# Fitting a nanobody to a Legionella protein

A protein surface that mixes oily side chains with polar ones sets a binder two tasks at once. It has to cover the hydrophobic groups closely, and it has to offer hydrogen-bond partners to the polar groups it shields from water. Our site, on the Legionella macrophage killing protein with similarity to conjugation protein, is such a surface, with a phenylalanine-bearing loop beside strands and a helical edge.

The target sequence, which may be a single domain of the protein: MNRRLTLSLSFILSLFISINTHAADDDNKVIQWTQNTLVTTLSVSYQENPDYYQFIQSCYTYNARTALHDFLGGKMDIIKSRQLTLHPQLKGPAKILESGVINNSNFFDGVQWWRITQVIWIPELNRTVEFAVTVLETTQKTYLIQALDMKLY

The starting binder, a 122-residue nanobody: QVQLVESGGGVVQAGGSLRLSCAASGSIGGILGMAWYRQAPGNVRRLVAAISILRNKTNYEDSVRGRFTISRDNAENTVSLQMNSLKPEDTAIYYCNVQGLRLRSVETYDSWGQGTQVTVSS

Structure prediction before any mutation:
């Protein structure tokens, strides 16, 4: 606060506005990335997609991939036997429940994170998935899902 | 808890090569960084090489750049250090380190191996 007290009121207000705008822009970007990533994740087909595994590895940590594998493993038999191609649809808005910055780690200093919920409907399975994911920002607006909780309806 | 098992240390002549390996087990799902440190006699423990899984980046101490290569096996959650053109100055205890986030959390942790001796003779 002391250094802020030496600034003009106009500069202080301009800095505050800029900080708030930047935070909102970051939130919108991570939401869009999360929505696209989750939709792509659930867009599985009985026909192999050679890029799918690489996509999952690029977007999910090991912990999150394990949770995803457990969830999808039980569904792949149905997808293959019924020759389905899934077309997941966003249902309702994404919500940021919580966010923050990881402190005081040699590898993680300054890493931003968000806890995001999103509901997705899968018409071919007549099922709804409620996601809660923890998303980390890596470098230059790239993201990684660290934790993934899924509830099936 | 993450357990680390180091292997590959030993005695080698100057100019030779060694490959260190470190296998992580236990609660490994949150590991986002892996590194090798070393501690020479009478010195503090210093970073040698690191992989940031989170940032997809490697980093090396200047004295080993071009001679050492850190690599990671995603399937086995193993980190290795290929050490070429070894010098007597590389003599140290080498420690494996991992850093990560606890399950369903952003709380950080780190774990250390017990160390493996590397001795480079003239």
């Amino acid at each position: 606060m002391n250094r802020r007290l030496t600034l003009s009121l106009s500069f202080i207000l301009s800095l505050f506005i800029s900080i708030n705008t930047h935070a909102a822009d970051d939130d919108n970007k991570v939401i869009q990335w999360t929505q696209n990533t989750l939709v792509t994740t659930l867009s599985v087909s009985y026909q192999e997609n050679p890029d799918y595994y690489q996509f999952i590895q690029s977007c999910y940590t090991y912990n999150a991939r394990t949770a995803l594998h457990d969830f999808l493993g039980g569904k792949m038999d149905i997808i293959k036997s019924r020759q389905l191609t899934l077309h997941p649809q966003l249902k309702g808005p994404a919500k940021i429940l919580e966010s923050g910055v990881i402190n005081n780690s040699n590898f993680f200093d300054g890493v931003q994170w968000w806890r995001i919920t999103q509901v997705i409907w899968i018409p071919e399975l007549n099922r709804t998935v409620e996601f809660a994911v923890t998303v980390l920002e890596t470098t230059q607006k790239t993201y990684l899902i660290q934790a993934l909780d899924m509830k099936l309806y | 808890q993450v357990q680390l098992v180091e292997s590959g240390g030993g005695v080698v002549q100057a100019g030779g090569s060694l490959r260190l390996s470190c296998a992580a087990s236990g609660s490994i799902g949150g590991i986002l960084g892996m590194a090798w440190y070393r501690q020479a006699p009478g010195n503090v423990r210093r970073l040698v090489a690191a992989i940031s899984i989170l940032r997809n980046k490697t980093n090396y101490e200047d004295s080993v750049r071009g001679r050492f290569t850190i690599s990671r096996d995603n399937a086995e959650n193993t980190v290795s250090l290929q050490m070429n053109s070894l010098k007597p100055e590389d003599t140290a205890i080498y420690y494996c380190n991992v850093q990560g986030l606890r399950l369903r959390s952003v709380e950080t942790y780190d774990s250390w191996g017990q160390g493996t001796q590397v001795t480079v003779s003239s």

Numbering is sequential along each chain and follows no antibody scheme. All structures and changes in binding here are computed, and none has been checked by measurement. Each trial edits the incumbent, the best design so far, and is compared with it.

## Trial 1: Ser52 and Leu101

Introduced into the binder, Ser52→Asn and Leu101→Phe improve the predicted affinity. In CDR2, Ser52 has no steady contact, whereas Asn packs on the target's Phe107 and hydrogen-bonds to its backbone. In CDR3, Phe101 keeps the leucine's contacts with target Ile102, Leu136 and Gln146 and also reaches Phe108. Either the longer polar group or the broader ring could explain the gain. Both edits carry forward.

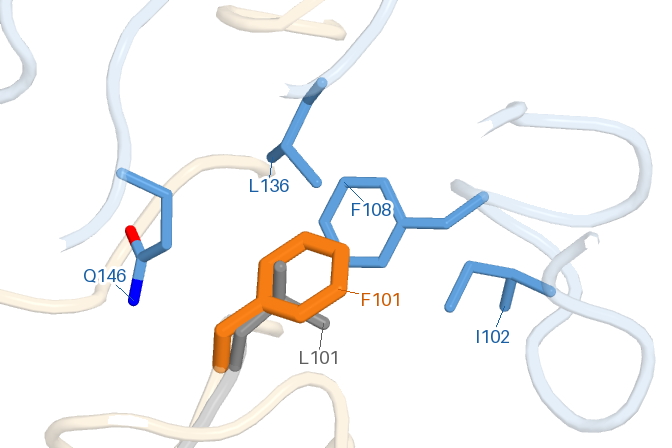
Leu101→Phe among target Ile102, Phe108, Leu136 and Gln146, with the old side chain gray, the new one orange and target residues blue. In every panel, a dashed line is a polar contact in that particular model; the text counts only contacts that most of the models share.

## Trial 2: Gly29 and Arg104

With Gly29→Lys and Arg104→Gly, the binder likely ranks alongside the incumbent. In CDR1, position 29 trades a backbone hydrogen bond with target Asn63 for packing on Tyr62. In CDR3, position 104 gives up its salt bridge to target Asp149 and only grazes Ala147. The bridge may be worth little, or the lysine may compensate. The incumbent stays.

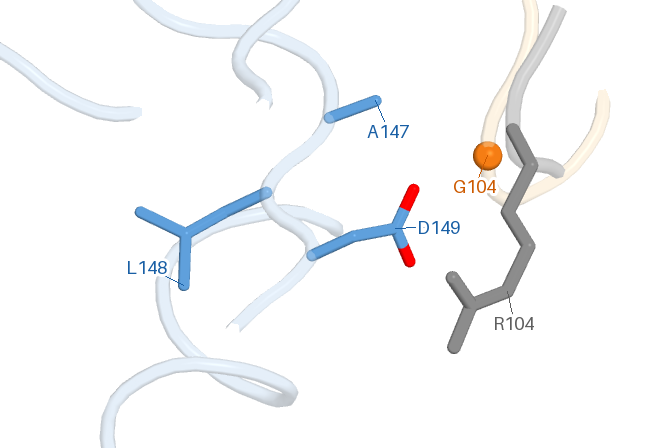
Arg104→Gly beside target Ala147, Leu148 and Asp149.

## Trial 3: Asn52 and Arg104

Carrying Asn52→Val and Arg104→His, the binder is predicted to hold the target more loosely. Valine still packs on target Phe107, but its side chain cannot hydrogen-bond to the backbone. Histidine replaces the salt bridge to target Asp149 with a hydrogen bond. Since trial 2 tolerates losing that bridge, position 52 is the likelier culprit. Neither edit is kept.

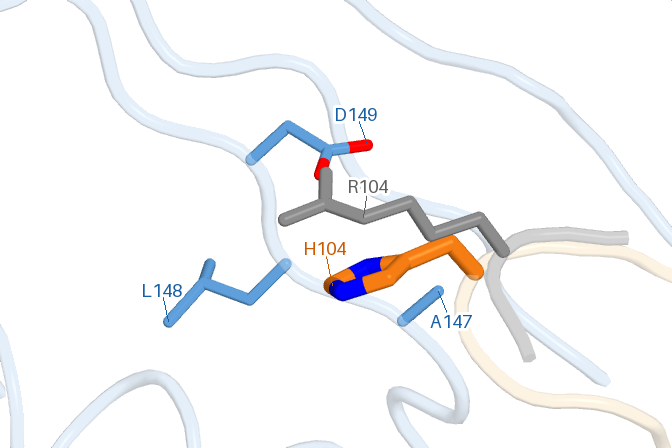
Arg104→His beside target Ala147, Leu148 and Asp149.

## Trial 4: Ala35, Leu54 and Thr108

Together, Ala35→Pro, Leu54→Tyr and Thr108→Ser sharply lower the predicted affinity, and the variant has no reliable bound position. In the incumbent, Ala35 touches target Phe107, Thr108 touches target Ser105, and CDR2's Leu54 nestles among target Phe108, Val111, Leu136 and Thr138. Tyrosine might crowd that patch, or proline might distort the binder's strand. All three edits are dropped.

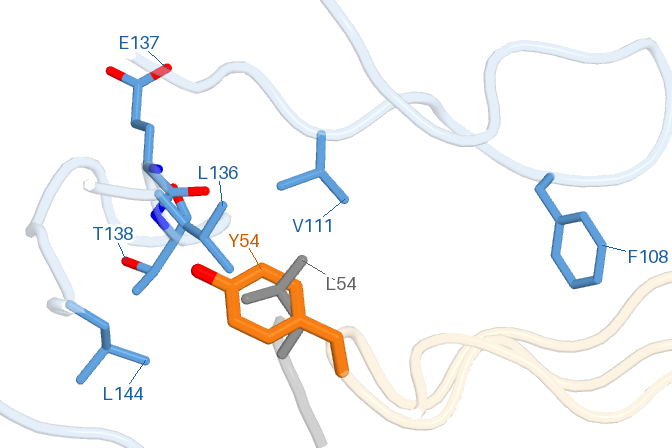
Leu54→Tyr with target Phe108, Val111, Leu136, Glu137, Thr138 and Leu144.

## Trial 5: Leu54 and Arg55

With Leu54→Ile and Arg55→Ser, the binder likely ranks far below the incumbent, and how it would dock is uncertain. Isoleucine branches closer to the backbone than leucine and may fit the same patch less well. Serine is probably too short to replace Arg55's hydrogen bond to the backbone of target Asp109. The incumbent stands.

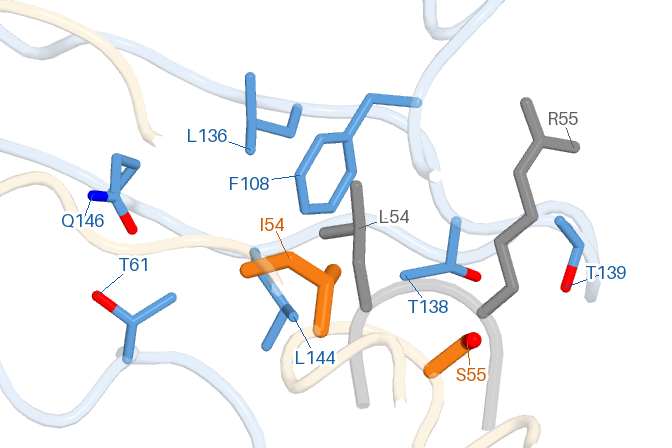
Leu54→Ile and Arg55→Ser with target Thr61, Phe108, Leu136, Thr138, Thr139, Leu144 and Gln146.

## Trial 6: Gly29, Leu54 and Arg104

Given Gly29→Ser, Leu54→Ile and Arg104→Gln, the binder is predicted to bind much more loosely. No dependable model of the complex emerges to show what becomes of its contacts with target Asn63, Asp149 or the hydrophobic patch. Positions 29 and 104 tolerate other changes in trial 2, so suspicion falls on Ile54, which trial 5 shares. Nothing carries forward.

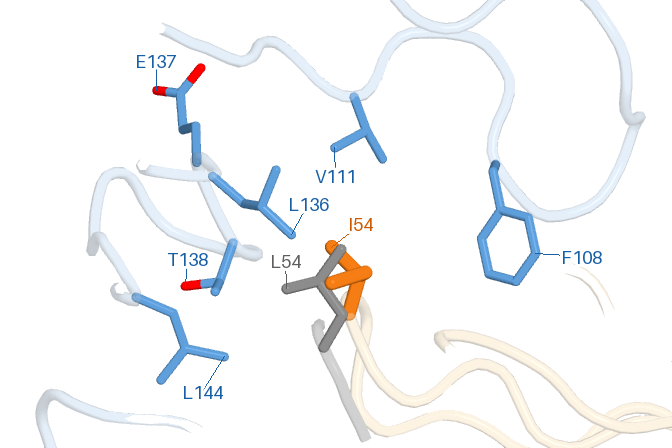
Leu54→Ile with target Phe108, Val111, Leu136, Glu137, Thr138 and Leu144.

## Trial 7: Gly100 and Phe101

Introduced into CDR3, Gly100→Ala and Phe101→Leu severely compromise the predicted affinity. Gly100 skims target Phe108, while alanine makes no steady contact. Leu101 retains target Ile102 and Gln146 but loses Phe108 and Leu136. The binder's Asn52 also loses its packing on target Phe107, and Arg55 its bond to Asp109. The added methyl may unsettle the loop while the smaller leucine leaves a gap. Both edits are discarded.

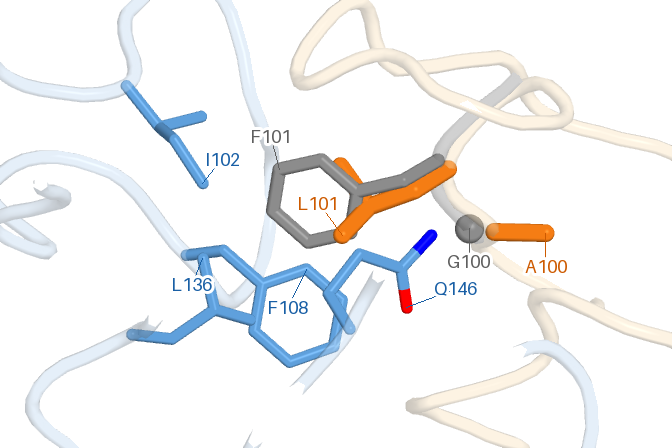
Phe101→Leu and Gly100→Ala with target Ile102, Phe108, Leu136 and Gln146.

## Trial 8: Asn52 and Gln99

With Asn52→Ser and Gln99→Lys, the binder likely ranks far below the incumbent and cannot be placed on the target with confidence. CDR3's Gln99 hydrogen-bonds to target Ser105 and packs on Phe107 and Phe108. Lysine would put a charge against those rings, and Ser52 probably forfeits the bond to Phe107's backbone. The incumbent is unchanged.

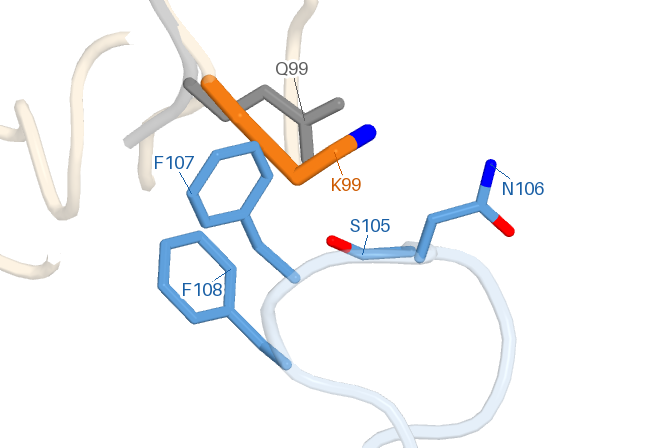
Gln99→Lys, laid onto the earlier design's pose, with target Ser105, Asn106, Phe107 and Phe108.

## Trial 9: Gly29 and Leu32

Bearing Gly29→Pro and Leu32→Phe in CDR1, the binder is expected to bind much more weakly. Proline, which has no backbone NH, loses the hydrogen bond with target Asn63. Phe32 leaves the leucine's partners, target Thr61 and Phe108, for Asn104. In CDR2, Asn52 and Arg55 lose their hydrogen bonds and Leu54 slips off target Phe108, although the binder's Asn59 gains contact with Phe107. A stiffer, bulkier CDR1 may be disturbing its neighbor. Neither edit survives.

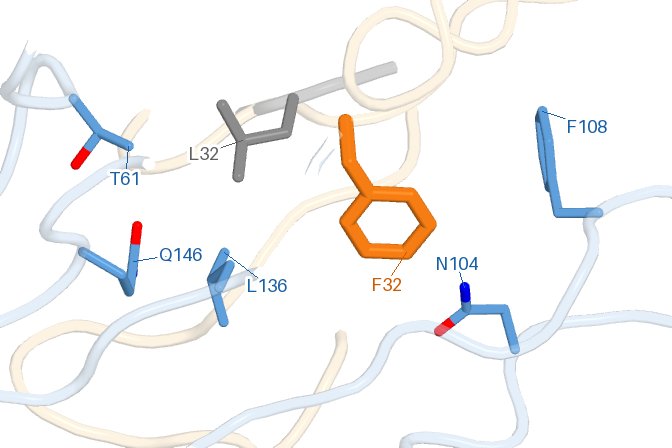
Leu32→Phe with target Thr61, Asn104, Phe108, Leu136 and Gln146.

## Trial 10: Leu32 and Leu54

Introduced together, Leu32→Asn and Leu54→Ile reduce the predicted affinity. Both positions still touch target Phe108, but Asn32 loses Thr61 and Ile54 loses Val111, while keeping Leu136 and Thr138. Looser packing and a polar amide against an aromatic ring are both plausible costs. The two leucines stay.

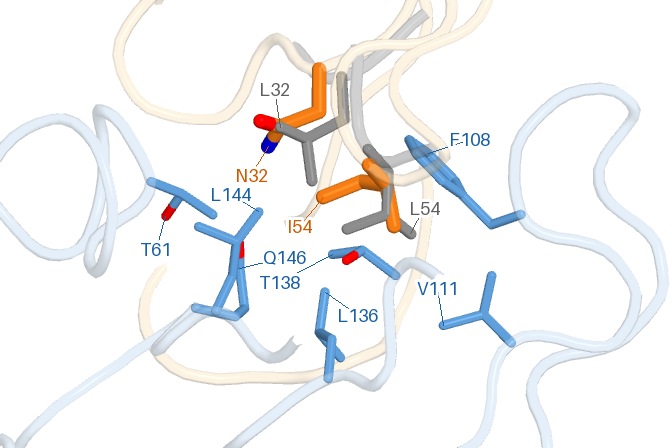
Leu54→Ile and Leu32→Asn with target Thr61, Phe108, Val111, Leu136, Thr138, Leu144 and Gln146.

## Trial 11: Ile28 and Gly33

With Ile28→Gly and Gly33→Ala in CDR1, the binder likely ranks above the incumbent. Position 28 has no steady contact before or after. Gly33 only brushes target Phe107 and Phe108, whereas alanine packs on both. Filling that small space may be what helps, even as Gly29 loses its bond with target Asn63 and Asn52 its packing on Phe107. This variant becomes the incumbent.

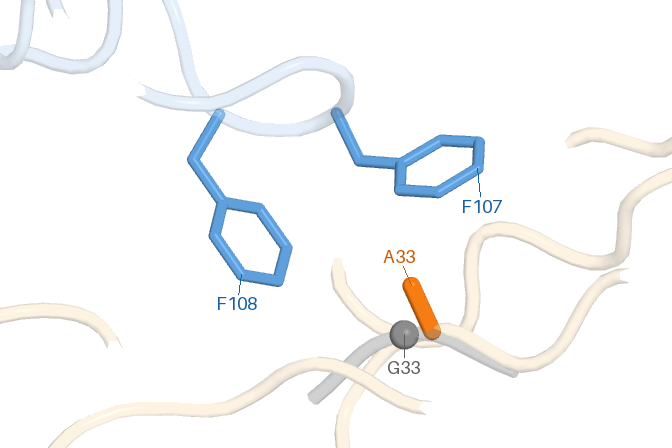
Gly33→Ala with target Phe107 and Phe108.

## Trial 12: Asn52 and Ser105

With Asn52→Ser and Ser105→Gly, the binder is modelled as gripping the target far more loosely. Position 52 loses its hydrogen bond to target Phe107's backbone, and CDR3's position 105 loses its backbone bond to target Gln146. The binder's Leu103 also leaves target Asn63, while Arg104 adds packing on Asp149. Serine seems too short at 52, and glycine may make CDR3 too flexible. Both edits are set aside.

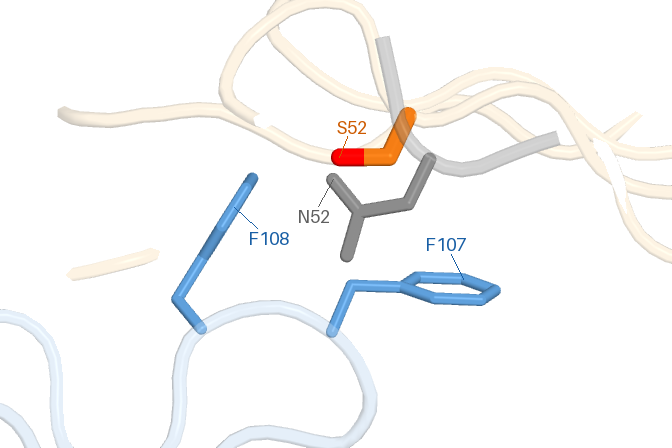
Asn52→Ser with target Phe107 and Phe108.

## Trial 13: Ala33, Asn52 and Gly100

Combined, Ala33→Ser, Asn52→Tyr and Gly100→Arg greatly weaken the predicted affinity. Ser33 swaps packing on the target's two phenylalanines for a hydrogen bond to Asn106. Tyr52 packs on Phe107 without the backbone bond, and Arg100 finds no steady partner. The binder shifts, with Leu32 and Leu54 leaving target Phe108 and Ala35 leaving Phe107, which Asn59 now touches. The added bulk may be pushing it out of place. The incumbent remains.

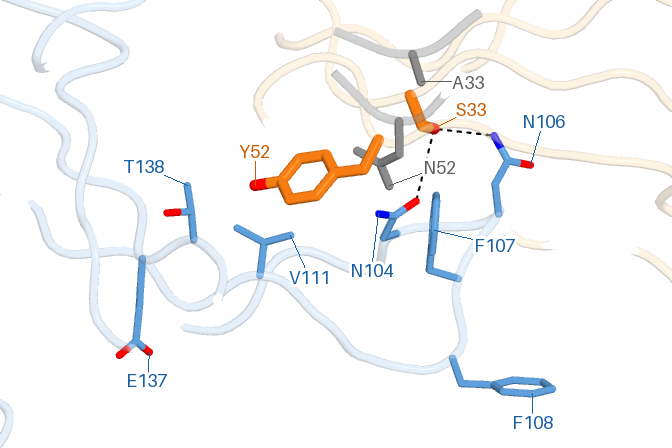
Asn52→Tyr and Ala33→Ser with target Asn104, Asn106, Phe107, Phe108, Val111, Glu137 and Thr138.

## Trial 14: Gly30, Leu103 and Thr108

With Gly30→Ser, Leu103→Ala and Thr108→Val, the binder likely ranks above the incumbent. In CDR1, Ser30 turns glancing contacts into hydrogen bonds with target Thr61 and the backbone of Asn63. In CDR3, Ala103 gives up most of the leucine's contact with Asn63. Val108, with a methyl in place of threonine's hydroxyl, keeps target Ser105 and adds Phe108. The binder's Gln99 gains a bond to target Asn106, while Ala35 loses Phe107. The new bonds and added hydrophobic cover may both contribute, and all three edits carry forward.

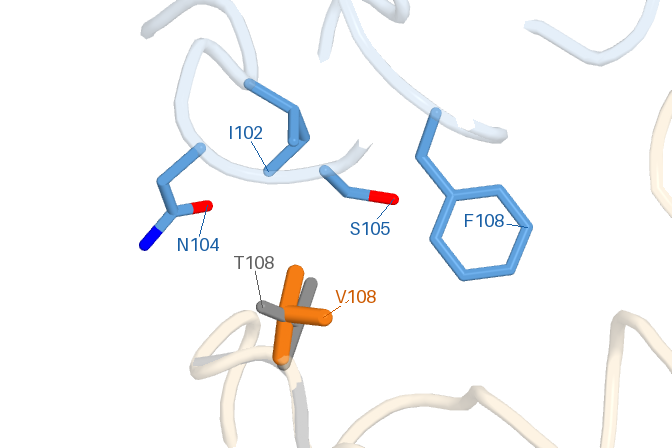
Thr108→Val with target Ile102, Asn104, Ser105 and Phe108.

## Trial 15: Gly29, Arg55 and Arg104

Carrying Gly29→Gln, Arg55→Phe and Arg104→Lys, the binder is predicted to bind less tightly. Position 29 stays marginal, and Lys104 preserves the salt bridge to target Asp149. Phe55 packs on target Val111 and Thr138 but cannot hydrogen-bond to Asp109's backbone. The binder's Ser30 gains a bond to target Gln146, while framework Tyr37 loses one to Asn106. The lost bonds seem the likeliest cost, and the edits are not kept.

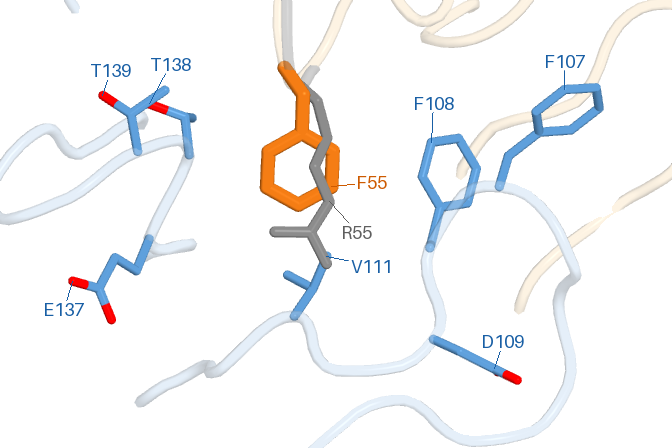
Arg55→Phe with target Phe107, Phe108, Asp109, Val111, Glu137, Thr138 and Thr139.

## Trial 16: Leu54 and Gly100

Introduced into the binder, Leu54→Ile and Gly100→Ser lower the predicted affinity. Both positions lose touch with target Phe108, as does the binder's Leu32. Ala50 and Asn52 lose their hold on target Phe107. New contacts from Arg55 to target Val111 and Thr138, and from Ser30 to Thr61, apparently cannot make up for this retreat from the rings. The incumbent stays.

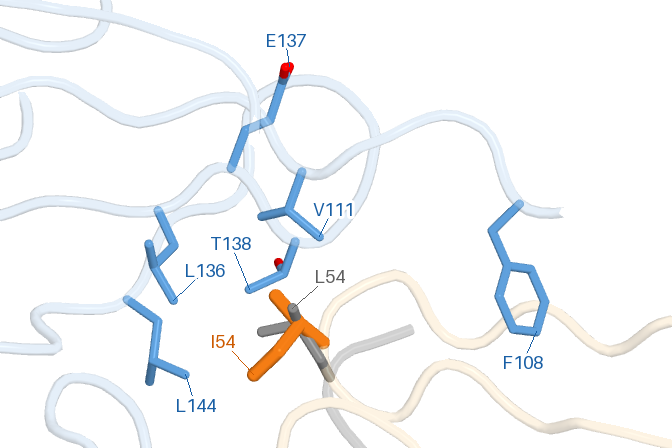
Leu54→Ile with target Phe108, Val111, Leu136, Glu137, Thr138 and Leu144.

## What this target wants

The best design comes from trial 14 and combines Ile28→Gly, Gly30→Ser, Gly33→Ala, Ser52→Asn, Leu101→Phe, Leu103→Ala and Thr108→Val. It is predicted to bind far better than the starting nanobody, through a confidently modelled interface.

Its sequence: QVQLVESGGGVVQAGGSLRLSCAASGSGGSILAMAWYRQAPGNVRRLVAAINILRNKTNYEDSVRGRFTISRDNAENTVSLQMNSLKPEDTAIYYCNVQGFRARSVEVYDSWGQGTQVTVSS

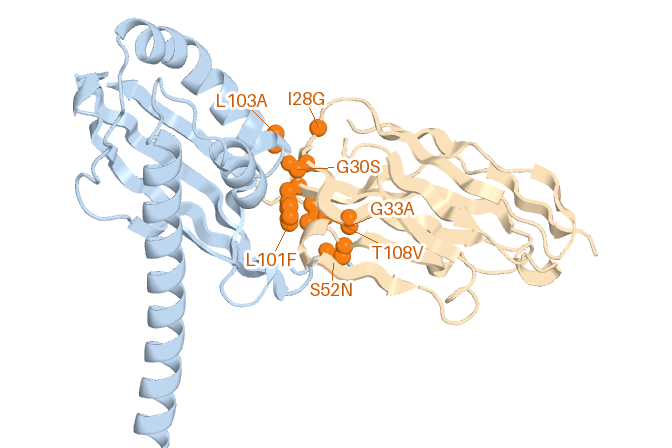
The whole final complex, with the target pale blue, the binder pale orange and side chains that differ from the start as orange spheres.

The predictions favor close hydrophobic cover for the target's Phe107 and Phe108. The binder supplies it with small alanines at 33 and 50, leucines at 32 and 54, valine at 108 and an aromatic ring at 101. Leu54 and Phe101 extend that cover onto the target's strands, as does Val106 against target Ile102 and Trp113.

Around this core, they favor polar side chains of the right reach. The binder's Asn52 and Arg55 bond to the backbone of the target's loop, Gln99 and Tyr37 to its Ser105–Asn106 stretch, and Ser30 to target Thr61 and Asn63. The backbone of binder residues 102 and 105 holds target Gln146, while Arg104's salt bridge to target Asp149 appears more negotiable.

Every edit is tested in company, so individual blame remains an inference. Still, the predictions argue against isoleucine or tyrosine at binder position 54, any side chain at 100, lysine at 99, phenylalanine or asparagine at 32, and giving up the hydrogen bonds from 52 and 55.